# Variants of an antibody Fv against a lipoprotein

The binder covers a surface of the target lipoprotein made of β-strands, a turn bearing a proline and a glutamate, and a neighbouring loop rich in leucine and proline. All structures and binding outcomes described here come from computation, not measurement.

Target sequence: MRWSFFGLVGLMSLSAAAPMASAAEDYAVLIISRERLEVPTNCEIGLYIQDQLAGRLFQEQSTSFNLPAGNVSLRLKLLPGQSPGCLPGLLAPPAQNITLKVGDVRKLRIAQGPEGMYLKPAALEY

Starting Fv sequence: VH: QVQLQESGPGLVKPSETLSLTCTVSGFPVRDGFNHWVRQAPGKGLEWLGVIDPGGKTSYNTPFTSRLTISVDTSKNQFSLKLSSVTAADTAVYYCARTNHGEDDHWGQGTLVTVSS VL: EIVLTQSPDFQSVTPKEKVTITCRASQSVFNRFHWYQQKPDQSPKLLIKHATTLESGIPSRFSGSGSGTDFTLTINSLEAEDAATYYCQQAYGEEATFGQGTKLEIK

In silico complex, binder last:
Amino acid sequence: MRWSFFGLVGLMSLSAAAPMASAAEDYAVLIISRERLEVPTNCEIGLYIQDQLAGRLFQEQSTSFNLPAGNVSLRLKLLPGQSPGCLPGLLAPPAQNITLKVGDVRKLRIAQGPEGMYLKPAALEY
Amino acid sequence: QVQLQESGPGLVKPSETLSLTCTVSGFPVRDGFNHWVRQAPGKGLEWLGVIDPGGKTSYNTPFTSRLTISVDTSKNQFSLKLSSVTAADTAVYYCARTNHGEDDHWGQGTLVTVSS
Amino acid sequence: EIVLTQSPDFQSVTPKEKVTITCRASQSVFNRFHWYQQKPDQSPKLLIKHATTLESGIPSRFSGSGSGTDFTLTINSLEAEDAATYYCQQAYGEEATFGQGTKLEIK
């Protein structure tokens, strides 16, 4: 179900809105974004949560997930595709573990560093 | 089978541009993360920068105004240019290739001396 | 900028003893953290990748532990060929950085 793709919010229209209180009551919200040109590959980037493919992101896409509190394992992989260089041949970056609490709204963005892709904290936009 | 070899002048005059080339064999240069690292005599390792498979560069902050890393895929090489050198830039320069902490390969290193 | 601080800067150790070298990062680098060995007049050699994974061909007396900000390299039963300078490296952020190095000598 792709509600997470729809529930967010780039709009940030705020606000007023929904006091998001409902998202805060039972779980945490994790928002993952791929900003334009930060990782310039034409491949889709697969986001794995708890070792399961949970999302696919092209340039300028973002998605969100409602997740239980606790330790969450996040991994990024280039996915197979039509573009050159989307084939297996690079090792996946190691997983990053984060700890979520009920009611958290946490945004991470996909970035590229000297060792390859990683997730880094990003500010929530209103 | 993967080998990296640094080449370039061993002596550079102050204020000029230090230019080095790393020749990669056994693996396409564009399939890895290509780093430059240096080590001044008697000192520790200093990371200079990287160029990734997509051509994006990242540089160590003190060097951003002087450093350029580039790739020549037709020669299977990547290069370093460091402008406006001083004696403080005297060091052994290493090129290195790695893929997400895997396939770690280093050149032998080449000493570059900055002297009048 | 993420700063790595190693401890100690220098250690003289008796063969067969256990050696511990620590590295502290100024902010979390998760497991994007590596240990290198450098012998005189040689290129650096990767020992431990991703904080805990032993690189192929490295003797099992070497091990790494830690995550986030505090990392440890351990050498069980030190051997003469382990005399070298050891560097930690992080590759999490926009820039990679090395620690200042720890020189090990054998008594």

Residues are numbered sequentially along each chain, not by an antibody convention. Each trial is built on and compared with the current lead, which is initially the starting Fv.

## 1. Light-chain Ala96→Val

With light-chain Ala96→Val, the predicted association with the target improves. Both side chains rest against target Pro114 in the turn, and the larger valine probably fills the space beside the ring better. Nearby, heavy-chain His100 gains contact with target Ala92, while heavy-chain Glu102 leaves target Leu91. The variant becomes the current lead.

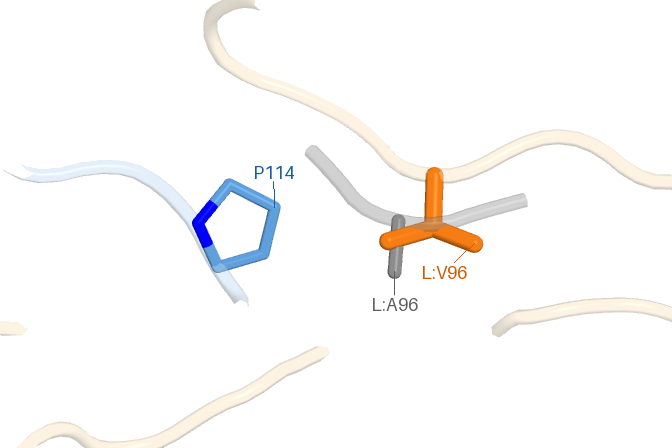
Light-chain Ala96→Val beside target Pro114, with the old side chain in gray, the new one in orange and the target in blue. Only one of the repeated predictions is pictured each time, with dashes for its possible hydrogen bonds; a bond that most other predictions lack is treated as absent in the text.

## 2. Light-chain Glu94→Trp

Light-chain Glu94→Trp is predicted to diminish affinity sharply. This CDR-L3 glutamate lies close to the like charge of target Glu38, yet its replacement leaves the Fv without a reliable placement. Tryptophan may be too bulky, and it cannot form the salt bridge to target Lys120 seen in the starting complex. Glutamate is retained.

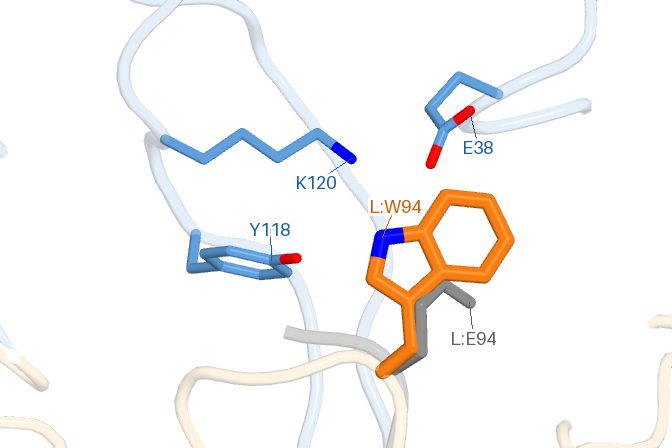
Light-chain Glu94→Trp laid onto the earlier design's pose, with target Glu38, Tyr118 and Lys120.

## 3. Light-chain Ala91→Leu

Light-chain Ala91→Leu, placed in the current lead, shifts modelled binding unfavorably. Either residue at this CDR-L3 position lies against target Glu115, which in the variant also gains a hydrogen bond from the backbone of heavy-chain Gly101. These contacts do not explain the decline, and the mutation is dropped.

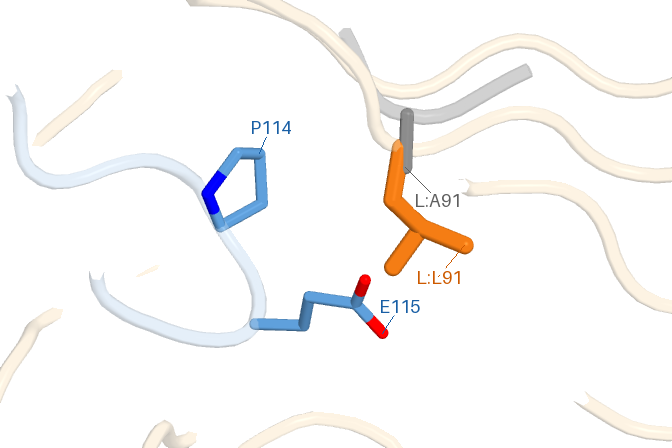
Light-chain Ala91→Leu with target Pro114 and Glu115.

## 4. Heavy-chain Asn99→Val

For heavy-chain Asn99→Val, computed binding holds about steady versus the current lead. This CDR-H3 position touches target Leu91 before and after, and heavy-chain Glu102 regains contact with the same leucine. A nonpolar side chain apparently offers little advantage here, so asparagine stays.

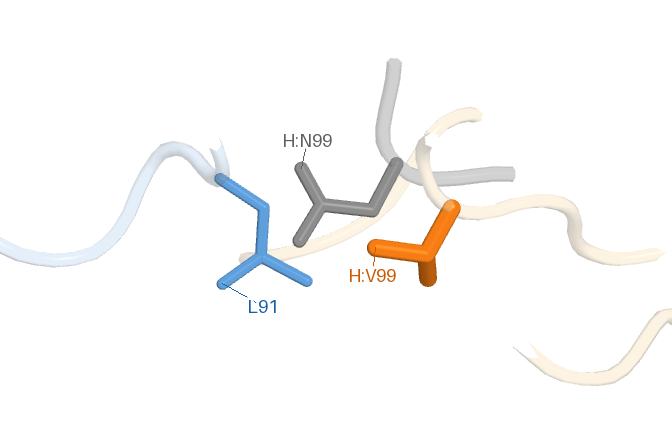
Heavy-chain Asn99→Val beside target Leu91.

## 5. Heavy-chain His100→Tyr, Gly101→Asp and Asp104→Thr

The variant carrying heavy-chain His100→Tyr, Gly101→Asp and Asp104→Thr shows a loss of predicted affinity. In the current lead, the histidine spans loop and turn, hydrogen bonding to the backbone of target Leu91 and Glu115 and touching target Ala92, Pro93 and Gly116. The glycine grazes target Glu115, and heavy-chain Asp104 makes no lasting contact.

The variant has no well-defined binding mode and is set aside. A new aspartate near target Glu115 could be repulsive, but the three effects cannot be separated.

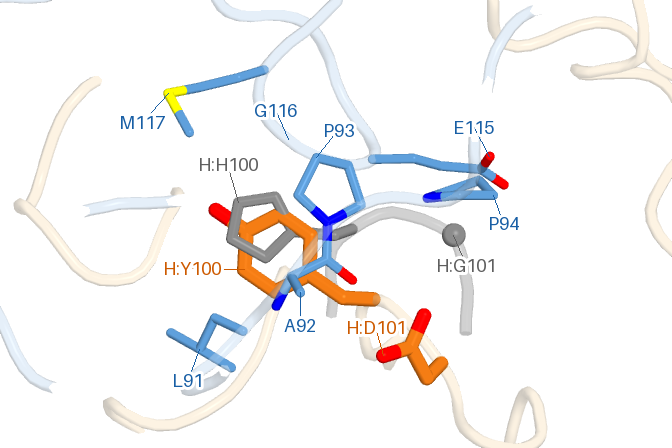
Heavy-chain His100→Tyr and Gly101→Asp with target Leu91 to Pro94 and Glu115 to Met117.

## 6. Heavy-chain Phe33→Leu and Val50→Ile, light-chain Arg32→Ser

After heavy-chain Phe33→Leu and Val50→Ile with light-chain Arg32→Ser, expected affinity is greatly reduced. Beforehand, the phenylalanine covers target Gln112 and Pro114 to Gly116, and the valine meets target Pro114. The arginine forms a salt bridge with target Glu115, bonds to the backbone of target Met117 and leans on target Tyr118.

No dependable complex emerges for the variant. Losing an aromatic face and a positive charge together is a plausible cause, although no single mutation can be blamed. None is kept.

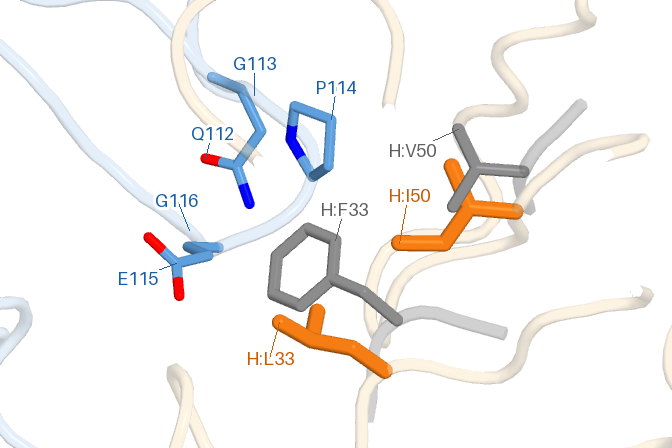
Heavy-chain Phe33→Leu and Val50→Ile with target Gln112 to Gly116.

## 7. Light-chain His34→Tyr

With light-chain His34→Tyr, the modelled association deteriorates severely. This CDR-L1 histidine hydrogen bonds to target Glu115, whereas the tyrosine variant cannot be positioned with confidence. Tyrosine can also donate a hydrogen bond, but its greater length probably misplaces the donor and crowds the site. Histidine remains.

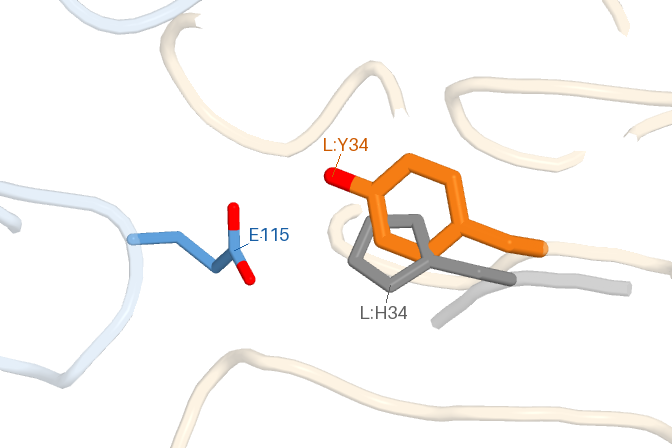
Light-chain His34→Tyr beside target Glu115.

## 8. Heavy-chain Asp52→Thr and Asp103→Pro, light-chain Ala91→Met

Together, heavy-chain Asp52→Thr and Asp103→Pro and light-chain Ala91→Met are predicted to enhance affinity. In CDR-H2, threonine hydrogen bonds to target Gln112, which the aspartate only brushes. Methionine keeps alanine's contact with target Glu115 and also reaches target Pro114, perhaps because it is longer and more flexible than the leucine of trial 3. Heavy-chain position 103 has no stable target contact in either form.

In addition, the heavy-chain Pro53 backbone bonds to target Gln112, heavy-chain Lys56 forms a salt bridge with target Glu38, and light-chain Phe30 meets target Gln96. Credit belongs to the set, and all three mutations enter the current lead.

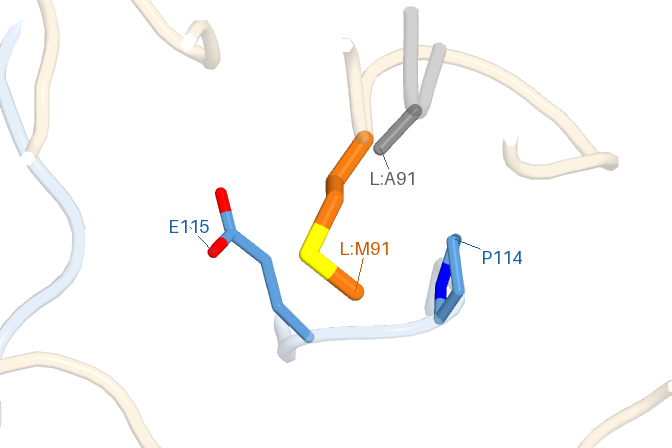
Light-chain Ala91→Met with target Pro114 and Glu115.

## 9. Heavy-chain Phe33→Thr

Introducing heavy-chain Phe33→Thr shifts computed binding unfavorably. The CDR-H1 ring spreads over target Gln112, Pro114, Glu115 and Gly116, while threonine reaches only the proline. Heavy-chain His35 also loses its hold on that proline, and heavy-chain Thr52 its bond to target Gln112. Gains elsewhere, including a salt bridge from light-chain Arg32 to target Glu115, apparently fail to compensate. Phenylalanine is kept.

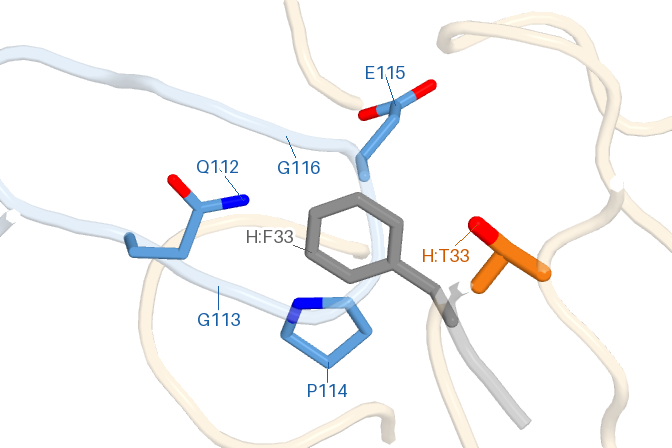
Heavy-chain Phe33→Thr with target Gln112 to Gly116.

## 10. Heavy-chain His35→Tyr

For heavy-chain His35→Tyr, predicted binding falls far below that of the current lead. Histidine sits against target Pro114 and hydrogen bonds to its backbone, but tyrosine makes no persistent target contact. The links from heavy-chain Phe33 and Pro53 to target Gln112, and from heavy-chain Lys56 to target Glu38, also disappear. The larger ring may unseat the turn, and it is not adopted.

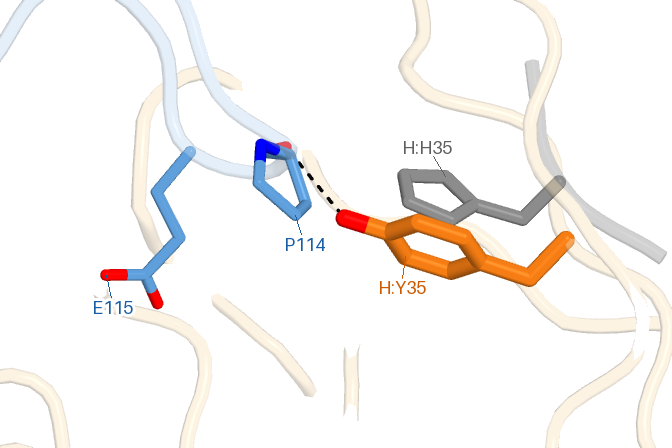
Heavy-chain His35→Tyr with target Pro114 and Glu115.

## 11. Light-chain His34→Gln

The light-chain His34→Gln variant shows a large loss of predicted affinity. Glutamine does not maintain the hydrogen bond to target Glu115, and heavy-chain Phe33, Thr52 and Pro53 lose their contacts with target Gln112. Taken with trial 7, this suggests that the site depends on histidine's particular geometry as well as its polarity. The current lead is unchanged.

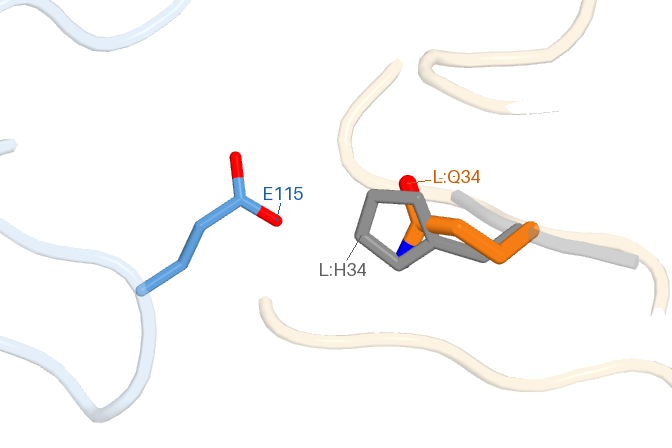
Light-chain His34→Gln beside target Glu115.

## 12. Heavy-chain His100→Met, light-chain His50→Leu and Met91→Leu

After heavy-chain His100→Met with light-chain His50→Leu and Met91→Leu, computed affinity is much reduced. Heavy-chain His100 touches target Leu91, Pro93, Glu115 and Gly116 and bonds to the glutamate's backbone, whereas methionine merely skims target Ala92 and Pro94. Light-chain Leu50 preserves contact with target Pro94. Light-chain Leu91 keeps target Glu115 but gives up target Pro114. The result echoes trial 3 without isolating that leucine, and the set is discarded.

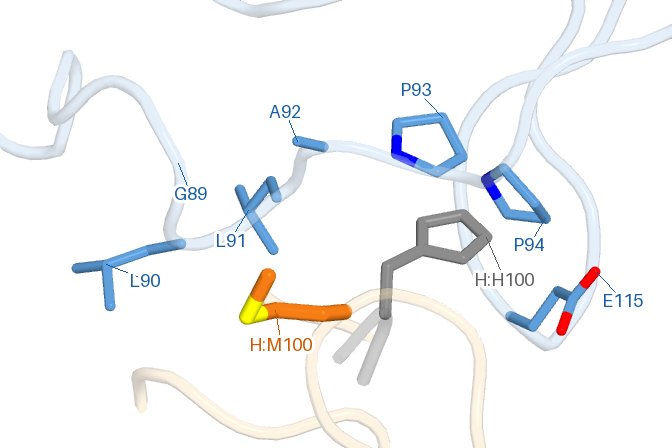
Heavy-chain His100→Met with target Gly89 to Pro94 and Glu115.

## 13. Heavy-chain Thr52→Asn

With heavy-chain Thr52→Asn, the predicted association weakens. The hydrogen bond to target Gln112 gives way to a glancing contact. Heavy-chain Pro53, Lys56 and His100 also lose their links to target Gln112, Glu38 and Gly116, respectively. Threonine's short, branched side chain may position its polar group better, and it is retained.

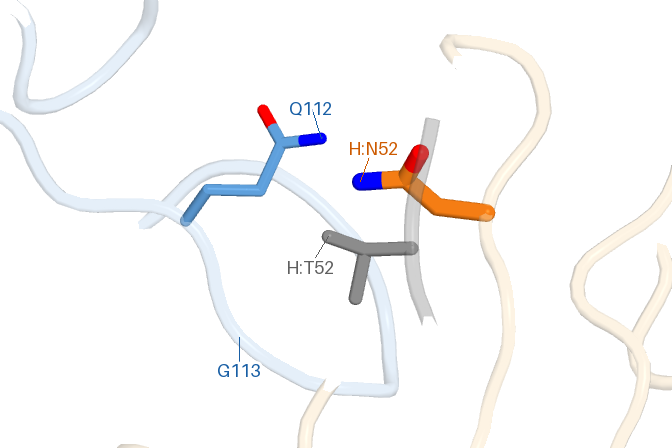
Heavy-chain Thr52→Asn with target Gln112 and Gly113.

## 14. Heavy-chain His100→Val

Heavy-chain His100→Val is predicted to enhance affinity. Valine rests only on target Pro93, giving up histidine's contacts with target Leu91, Glu115 and Gly116. Meanwhile, heavy-chain Pro53 settles against target Leu90 and Leu91, and heavy-chain Lys56 trades its salt bridge for contact with target Gln112. Heavy-chain Phe33 leaves that glutamine, and light-chain Asn31 leaves target Pro94.

A compact nonpolar residue may let the hydrophobic loop seat better, although this mix of gains and losses does not establish a cause. The mutation is carried forward.

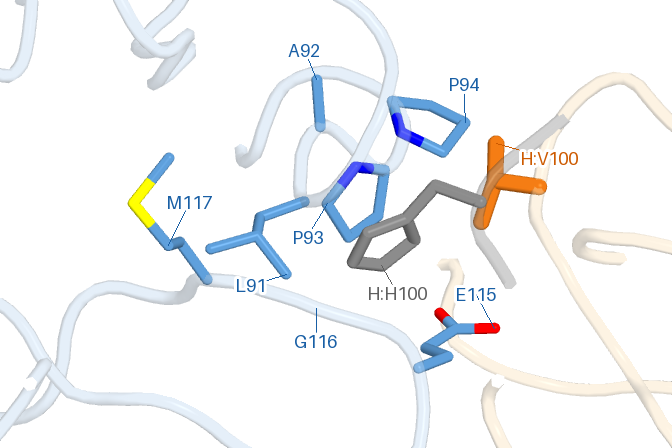
Heavy-chain His100→Val with target Leu91 to Pro94 and Glu115 to Met117.

## 15. Light-chain Gly93→Phe

Light-chain Gly93→Phe, placed in the current lead, shifts modelled binding unfavorably. This CDR-L3 glycine lightly contacts target Gly113, Pro114 and Tyr118, while phenylalanine only grazes the proline. Hydrogen bonds from light-chain Arg32 to the target Pro94 backbone and from light-chain Glu94 to target Tyr118 are lost. The loop may need glycine's small size or backbone freedom, and the mutation is dropped.

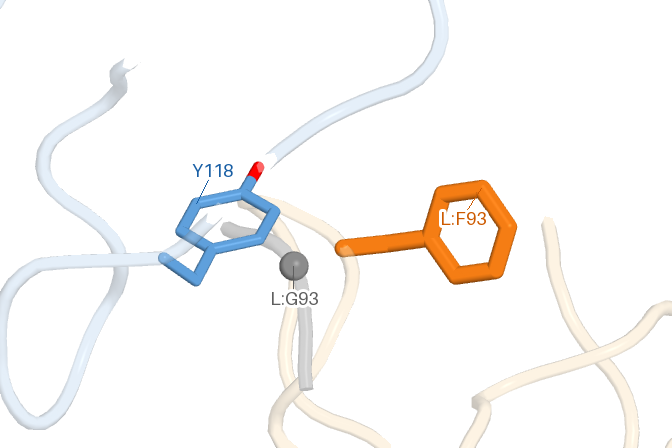
Light-chain Gly93→Phe beside target Tyr118.

## The resulting design and the target's preferences

The best design overall comes from trial 14. It carries heavy-chain Asp52→Thr, His100→Val and Asp103→Pro with light-chain Ala91→Met and Ala96→Val. Its predicted binding is far better than that of the starting Fv, and its interface is modelled with moderate confidence.

Final Fv sequence: VH: QVQLQESGPGLVKPSETLSLTCTVSGFPVRDGFNHWVRQAPGKGLEWLGVITPGGKTSYNTPFTSRLTISVDTSKNQFSLKLSSVTAADTAVYYCARTNVGEPDHWGQGTLVTVSS VL: EIVLTQSPDFQSVTPKEKVTITCRASQSVFNRFHWYQQKPDQSPKLLIKHATTLESGIPSRFSGSGSGTDFTLTINSLEAEDAATYYCQQMYGEEVTFGQGTKLEIK

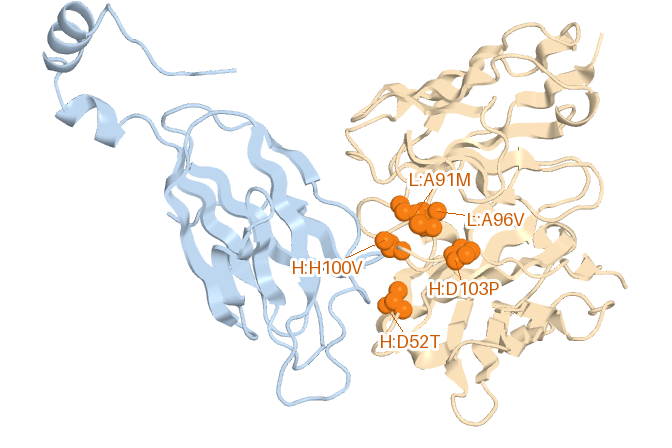
The whole final complex, with the target in pale blue, the binder in pale orange and the side chains that differ from the start as orange spheres.

The predictions favor a binder that closely encloses the target's turn. Around target Pro114, they prefer an aromatic face at heavy-chain 33, histidine at heavy-chain 35 and valine at light-chain 96. Target Glu115 is best served by histidine at light-chain 34, accompanied in the final model by light-chain Arg32, His50 and Met91.

On the flanks, they favor threonine at heavy-chain 52 facing target Gln112, compact nonpolar valine at heavy-chain 100 against target Pro93, and glutamate at light-chain 94 near target Tyr118 and Lys120. They disfavor large aromatics at light-chain 93 and 94, leucine at light-chain 91, a small side chain at heavy-chain 33, and every replacement tried for the histidines at heavy-chain 35 and light-chain 34.